# Swapping residues in a minibinder against a DUF2380 protein

The target is a DUF2380 domain-containing protein from Xanthobacteraceae.

Target sequence: MALRPFPFLPALAFLATLAGGAMAGEPPGVAIIDFTYSDSSGEPRDQTAEHQARLKAFMAALATDLAAGGRLRVVTPRCDPAPCILTAGAVPELAEAAKQAGADLLVVGGIHKMSTLVQMAKVEVVAVKAGRVVFQKLYTFRGDTDEAWRRAESFIAGQILTVPQD

Starting minibinder: DDELDELLEEFFGEIDEPLDADEAMARFREQFEPRLNGATKRERDELERVLRRLKRDFRRYGGEDYDDFDQ

Here is the predicted structure of the unmutated complex.
Amino acid sequence: MALRPFPFLPALAFLATLAGGAMAGEPPGVAIIDFTYSDSSGEPRDQTAEHQARLKAFMAALATDLAAGGRLRVVTPRCDPAPCILTAGAVPELAEAAKQAGADLLVVGGIHKMSTLVQMAKVEVVAVKAGRVVFQKLYTFRGDTDEAWRRAESFIAGQILTVPQD
Amino acid sequence: DDELDELLEEFFGEIDEPLDADEAMARFREQFEPRLNGATKRERDELERVLRRLKRDFRRYGGEDYDDFDQ
């Protein structure tokens, strides 16, 4: 009974090709456009300054969280006039501006106050080279407070980070 | 709308994290529909009005893309 000889190809050659796990590549770029804000709650109190400040903090936190640990590299697209603004039909132009700035992804969205208690947040991510929406979700979150918006931001950042990167 | 706020507080009062809107509507309907058993016509009409508003708001925000990519 003769065993077929299995030539032990040098397993060392296979192991030598695995040394470069932490190569210095740039993380994918992300351009983040300020989310829109709207309010149909019917709440009579003027909350404009409060919501403007809260949205500003939300957008700053989102940029920080997406860049955390070097997972994405935040880039600033250039628009004329500045700043880049999400309006109806603007996403193709914003995606081109993001691509020119070196982004792989464009993040757009909006927050809508539905009632005194509940907000909706829509998030859309575009792969700018493909010109294709690769993530689109609508969320609800409870509480029109700093803490609730911060928690929603942190959750949304985690959701965006699930988008496949090539 | 005090009635919508009370129902939303009852539903969302124990929810600690954001929800996908489709899941939120499905769970809301599951919690909400048993109340129709034994409800008066007035109570049923009111609850149905709230559900229609929620469906409309979710579709209005969830159903439209921000963009038209013609590739």
């Amino acid at each position: 009974m003769a065993l077929r000889p299995f030539p032990f190809l040098p397993a060392l050659a296979f192991l030598a090709t695995l040394a470069g796990g932490a190569m210095a590549g740039e993380p994918p770029g992300v351009a983040i456009i300020d989310f829109t804000y709207s309010d149909s709650s019917g709440e009579p109190r003027d909350q404009t300054a409060e919501h403007q400040a809260r949205l500003k903090a939300f957008m700053a936190a989102l940029a920080t969280d997406l860049a955390a640990g070097g997972r994405l590299r935040v880039v600033t697209p250039r628009c004329d006039p500045a700043p880049c603004i999400l309006t109806a039909g603007a996403v193709p132009e914003l995606a081109e501006a993001a691509k020119q700035a070196g982004a792989d992804l464009l993040v757009v969205g909006g927050i809508h106050k539905m009632s005194t208690l509940v907000q909706m947040a829509k998030v859309e991510v575009v792969a700018v080279k493909a010109g294709r929406v690769v993530f689109q979700k609508l969320y609800t979150f409870r509480g029109d407070t700093d803490e609730a918006w911060r928690r929603a931001e942190s959750f949304i950042a985690g959701q965006i980070l699930t988008v496949p990167q090539d | 709308d005090d009635e919508l706020d009370e129902l939303l507080e009852e539903f969302f009062g124990e929810i600690d994290e954001p929800l996908d809107a489709d899941e939120a509507m499905a769970r809301f309907r599951e919690q909400f529909e048993p109340r129709l058993n034994g409800a008066t016509k007035r109570e049923r009409d009111e609850l149905e009005r709230v559900l229609r508003r929620l469906k409309r708001d979710f579709r209005r925000y969830g159903g439209e893309d921000y963009d038209d990519f013609d590739q």

All structures here, and the effects of all sequence changes, are computed rather than measured.

## Step 1. L8->I and D20->E

On this prediction, L8->I with D20->E would make binding about the same, so the starting sequence remains the working design.

In the binder's first helix, L8 rests against the target's M114 and V118, which isoleucine only grazes. In the following loop, D20 forms a salt bridge with target K137. The longer glutamate keeps that bridge and also lies against target K137 and Y139. A loss and a gain may be cancelling.

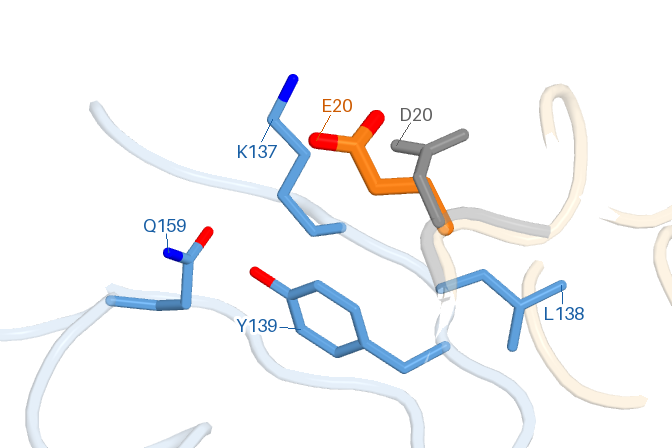
D20->E beside target K137, L138, Y139 and Q159, with the old side chain gray, the new one orange and target residues blue. Dashes in these pictures mark polar contacts in a single prediction; the text goes by what most predictions agree on, which may be fewer bonds.

## Step 2. Y61->L

The affinity forecast for Y61->L is a steep decline from the working design, and the swap is dropped.

Y61, in the binder's third helix, sits against the target's H112, M120 and L138. The leucine variant yields no reliable bound structure, so its contacts cannot be read. Leucine is hydrophobic but smaller and not flat, which suggests that this site needs a broad ring.

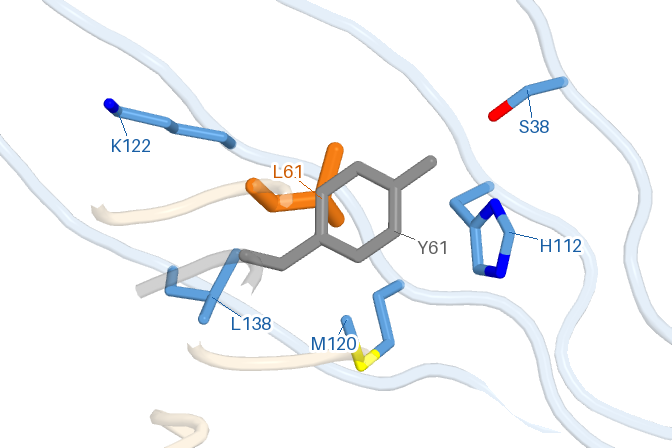
Y61->L with target S38, H112, M120, K122 and L138.

## Step 3. A24->L

The A24->L variant is predicted to bind about as strongly as the working design, which stays unchanged.

A24, in the binder's second helix, only brushes target T140, while leucine is long enough to rest on it. Other contacts come and go: binder F12 loses its contact with the same T140, and binder D5 gains a hydrogen bond to target S115. The larger side chain seems to trade one contact for another.

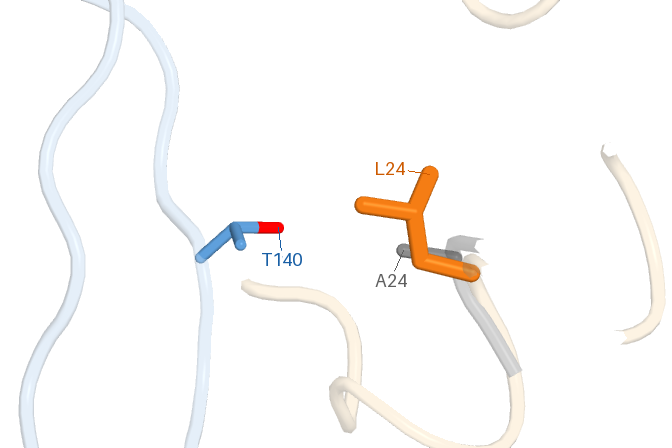
A24->L with target T140.

## Step 4. L19->V and A21->V

Once L19->V and A21->V are introduced, the modelled interaction weakens, and neither is kept.

Binder L19, in the loop, and A21, in the second helix, form backbone-to-backbone hydrogen bonds with T140 and L138 on a target strand. The A21 methyl also touches that L138. With two valines, the model cannot place the binder with confidence. Branching so near the backbone may disturb this close pairing, but either swap could be responsible.

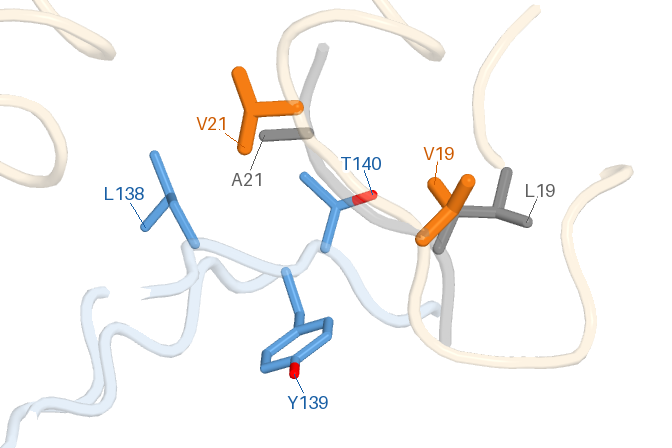
L19->V and A21->V with target L138, Y139 and T140.

## Step 5. R53->K

On this prediction, R53->K would make little difference to binding, and the working design keeps its arginine.

R53, in the binder's third helix, donates a hydrogen bond to the backbone of target M114. Lysine retains the charge but finds no lasting partner here. That hydrogen bond therefore appears to contribute little.

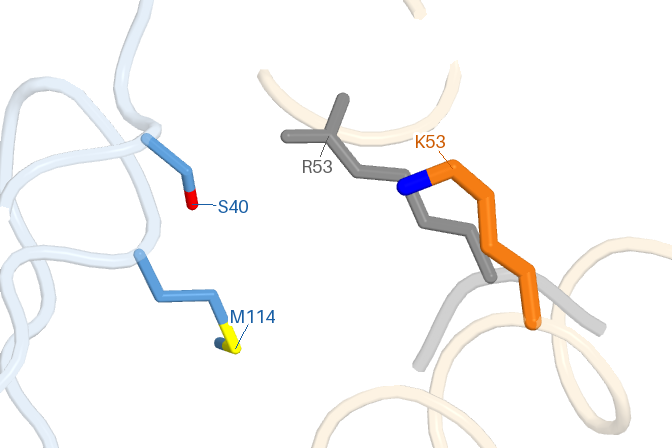
R53->K with target S40 and M114.

## Step 6. R53->K and Y61->F

The affinity forecast for R53->K with Y61->F is a large improvement, and this variant becomes the working design.

Phenylalanine keeps the tyrosine's contacts with target H112, M120 and L138, and adds target G110, I111, A121 and K122. Without a hydroxyl to accommodate, the ring can probably settle deeper against these strands. Binder K53 now lies along target M114, hydrogen bonding to its backbone and to both the backbone and side chain of target S40.

Since R53->K alone was neutral, Y61->F is the likely driver, although it may need the lysine for its full effect.

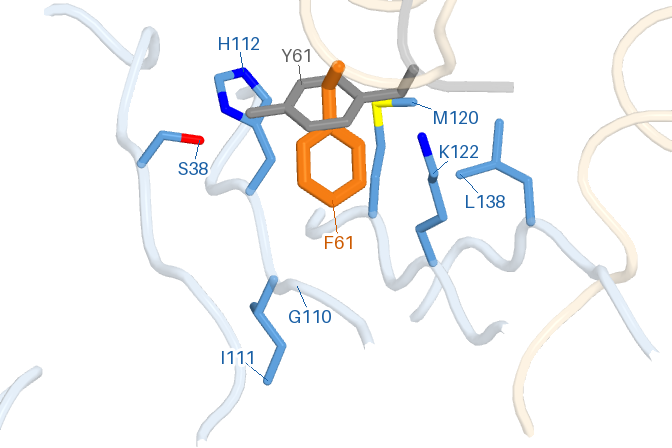
Y61->F with target S38, G110, I111, H112, M120, K122 and L138.

## Step 7. A24->L

In this background, the A24->L variant is predicted to bind less strongly than the working design, so alanine stays.

Binder A24 has no regular target partner, and leucine again reaches target T140. Meanwhile, binder F12 loses its backbone hydrogen bond to T140, and binder I15 loses its contacts with target R142 and R151. In neither background does the added bulk pay, perhaps because it competes with other binder residues for this patch.

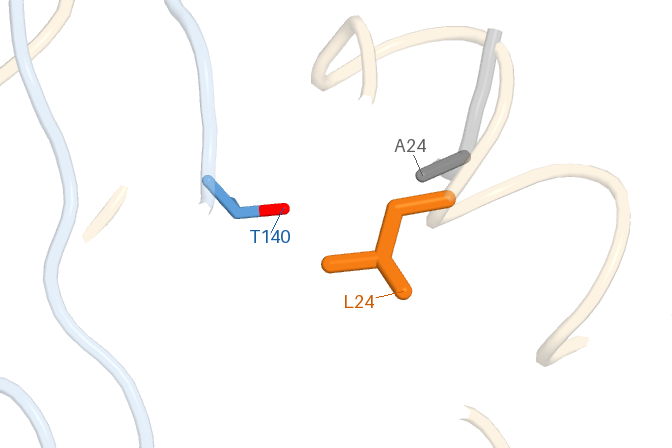
A24->L next to target T140.

## Step 8. D22->N and F58->I

Once D22->N and F58->I are introduced, the predicted interaction persists at about the same strength. Neither is carried forward.

D22, in the binder's second helix, hardly meets target L138, and asparagine makes no consistent contact. F58, in the third helix, touches target M120 and L138, while the smaller isoleucine reaches only M120. The binder also repositions, bringing its L8 and F12 against target V118, which may compensate.

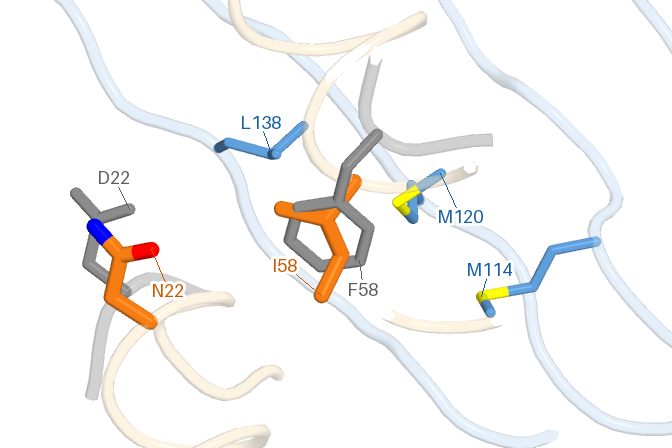
F58->I and D22->N with target M114, M120 and L138.

## Step 9. E9->I

On this prediction, E9->I would make binding much weaker, and it is set aside.

E9, in the binder's first helix, lies against target R142 and forms a salt bridge with it. Isoleucine cannot pair with a charge, and here it contacts target L117 instead. Binder D16 picks up a bridge to R142, but binder I15 loses touch with that arginine. Losing close contact with R142 at these positions may be the cost.

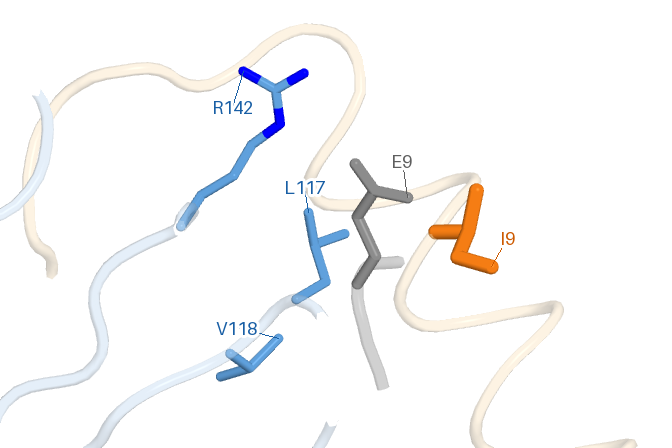
E9->I with target L117, V118 and R142.

## Step 10. E9->K

The affinity forecast for E9->K is a sharp decline, so the working design is unchanged.

Lysine also gives up the glutamate's contact and salt bridge with target R142, and rests against target L117. A positive side chain is a poor neighbour for arginine, but the similar result with isoleucine suggests that repulsion is not the whole explanation.

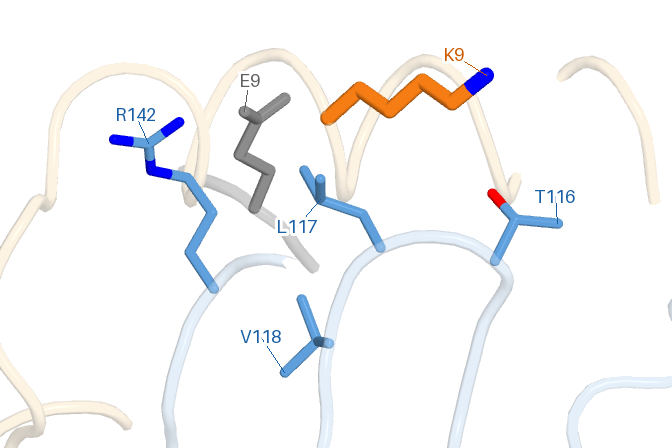
E9->K with target T116, L117, V118 and R142.

## Step 11. F12->H

The F12->H variant is predicted to bind far less strongly than the working design and is discarded.

F12, in the binder's first helix, touches target T140 and hydrogen bonds to it through the backbone. Histidine hydrogen bonds to T140 too, and also touches target V118 and R142. However, the binder sits differently, and its I15 and E17 lose contacts with target R142, R151 and F155. The more polar ring may suit this spot poorly despite having more neighbours.

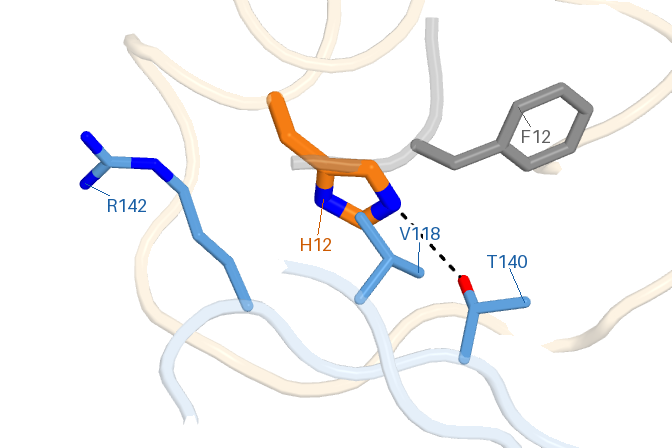
F12->H with target V118, T140 and R142, the old binder overlaid on the new pose.

## Step 12. A26->R

Once A26->R is introduced, the computed interaction weakens, and the swap is not kept.

Neither alanine nor arginine at this position in the binder's second helix engages the target. Contacts change around binder L8, F12 and I15, but they offer no clear explanation. Any effect is presumably indirect.

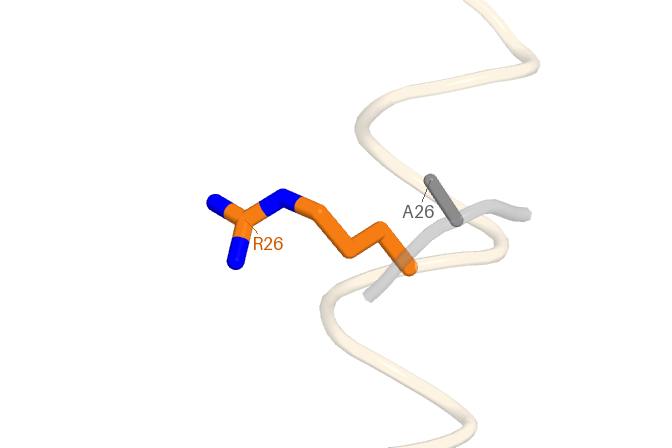
A26->R, with no target residue near enough to be drawn.

## Step 13. K53->R and F61->H

On this prediction, K53->R with F61->H would make binding much weaker, so K53 and F61 remain.

Arginine only skims target M114, without the lysine's hydrogen bonds. Histidine touches and hydrogen bonds to target H112 but abandons the rest of the phenylalanine's site, and the binder moves on the target. The swaps are not separated here, but together with steps 2 and 6 they suggest that binder position 61 favors a large, nonpolar ring.

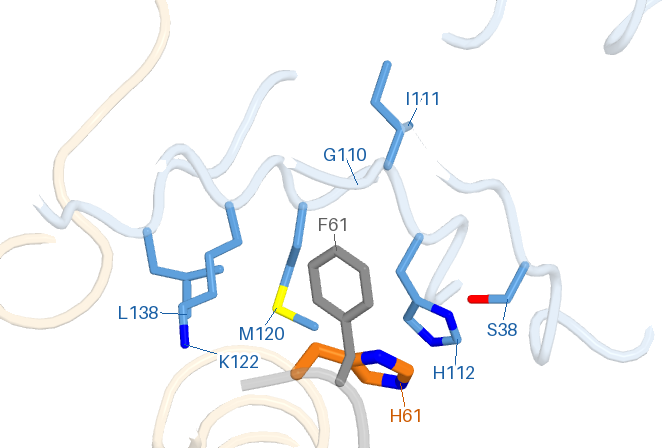
F61->H with target S38, G110, I111, H112, M120, K122 and L138.

## Step 14. L51->K

The affinity forecast for L51->K is an improvement, and the swap joins the working design.

Position 51, in the binder's third helix, has no persistent target contact as leucine or lysine. Elsewhere, binder L4 and D5 gain contacts with target S115, and D5 also meets target L117. Binder F12 lets go of target T140, and binder I15 loses its backbone hydrogen bond to target R151, so those contacts are evidently dispensable. Lysine may alter how the helices sit together, but the contacts do not establish a cause.

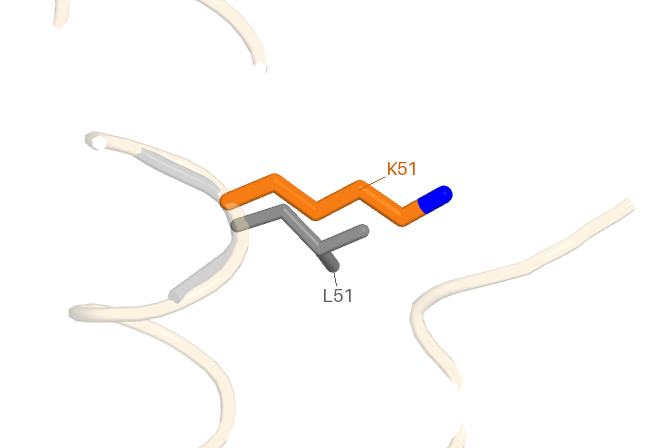
L51->K, with no target residue within drawing range.

## Step 15. E9->I

With K51 in place, the E9->I variant is predicted to bind more strongly than the working design, and it replaces that design.

The glutamate's salt bridge is lost as in step 9, but this time isoleucine stays against target R142, whose long side chain offers some nonpolar surface. Binder D16 again supplies a bridge to R142, and binder E14 adds a backbone hydrogen bond to it. The arginine thus has both a close neighbour and a charge partner, which may explain the reversal. A swap's value can depend on a residue that never touches the target.

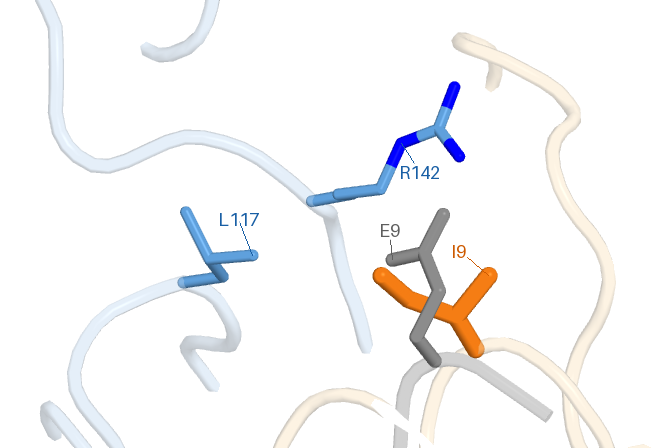
E9->I with target L117 and R142.

## Step 16. L19->I and Y66->W

Once L19->I and Y66->W are introduced, the modelled interaction weakens greatly, and both are dropped.

Binder I19 keeps the leucine's backbone bond to target T140. In the binder's tail, W66 touches target L138 just as tyrosine does. The losses lie in the loop leading to position 19: binder E14 and D16 lose their bonds to target R142, and binder P18 leaves target Y139. As in step 4, a side chain branched near the backbone might distort this loop, but the tryptophan could equally be responsible.

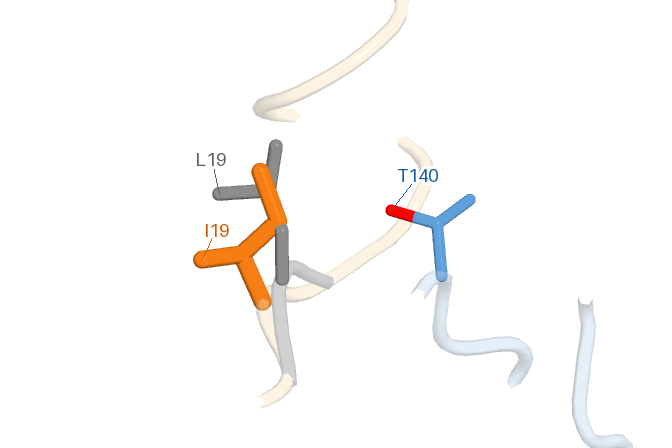
L19->I with target T140.

## Step 17. D20->E

On this prediction, D20->E would make binding stronger, and it enters the working design.

Glutamate preserves the aspartate's salt bridge with target K137, and its extra methylene plausibly lets it lie against target K137 and Y139. The same contacts appeared in step 1, where L8->I may have masked a benefit, or the earlier background may not have supported one.

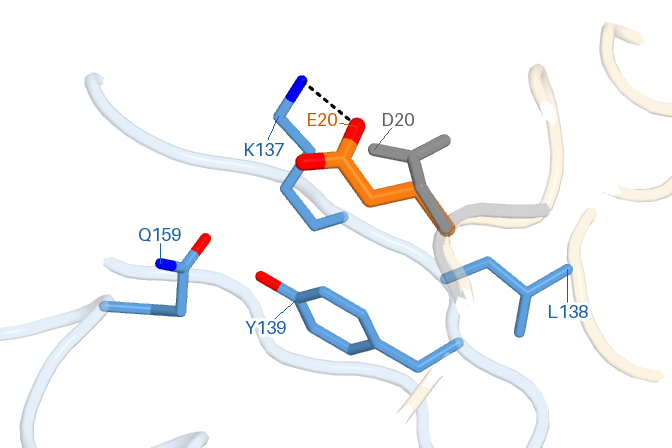
D20->E with target K137, L138, Y139 and Q159.

## The final design

The best design carries E9->I, D20->E, L51->K, R53->K and Y61->F. It is predicted to bind far more strongly than the starting sequence, with a confidently modelled interface.

Final sequence: DDELDELLIEFFGEIDEPLEADEAMARFREQFEPRLNGATKRERDELERVKRKLKRDFRRFGGEDYDDFDQ

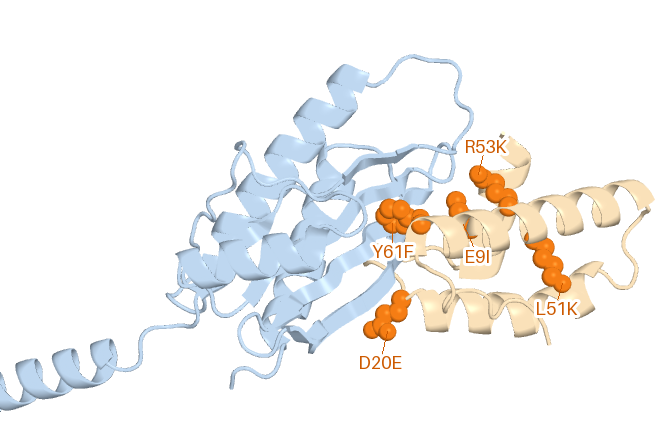
The final complex, with the target pale blue, the binder pale orange and the side chains that differ from the start as orange spheres.

## What this target wants from a binder

The predictions favor a large, nonpolar ring at binder position 61, against the target strands bearing H112, M120, K122 and L138. Phenylalanine does best among the residues tried. Nearby, binder L54 and F58 cover target M114, and lysine at 53 can hydrogen bond to target S40 and M114.

They also favor a binder loop that follows the target strand from K137 to R142. Binder L19 and A21 pair with its backbone, P18 nestles against target Y139, F141, A152 and F155, and acidic residues meet the charges at each end: E20 for target K137 and D16 for target R142. Isoleucine at binder position 9, against target L117 and R142, is favored only after lysine is placed at 51.

The predictions argue against leucine at binder position 61, histidine at 12, lysine at 9, arginine at 26 and extra bulk at 24. Histidine at 61, valine or isoleucine at 19, valine at 21 and tryptophan at 66 also warrant caution, though each appears only alongside another swap.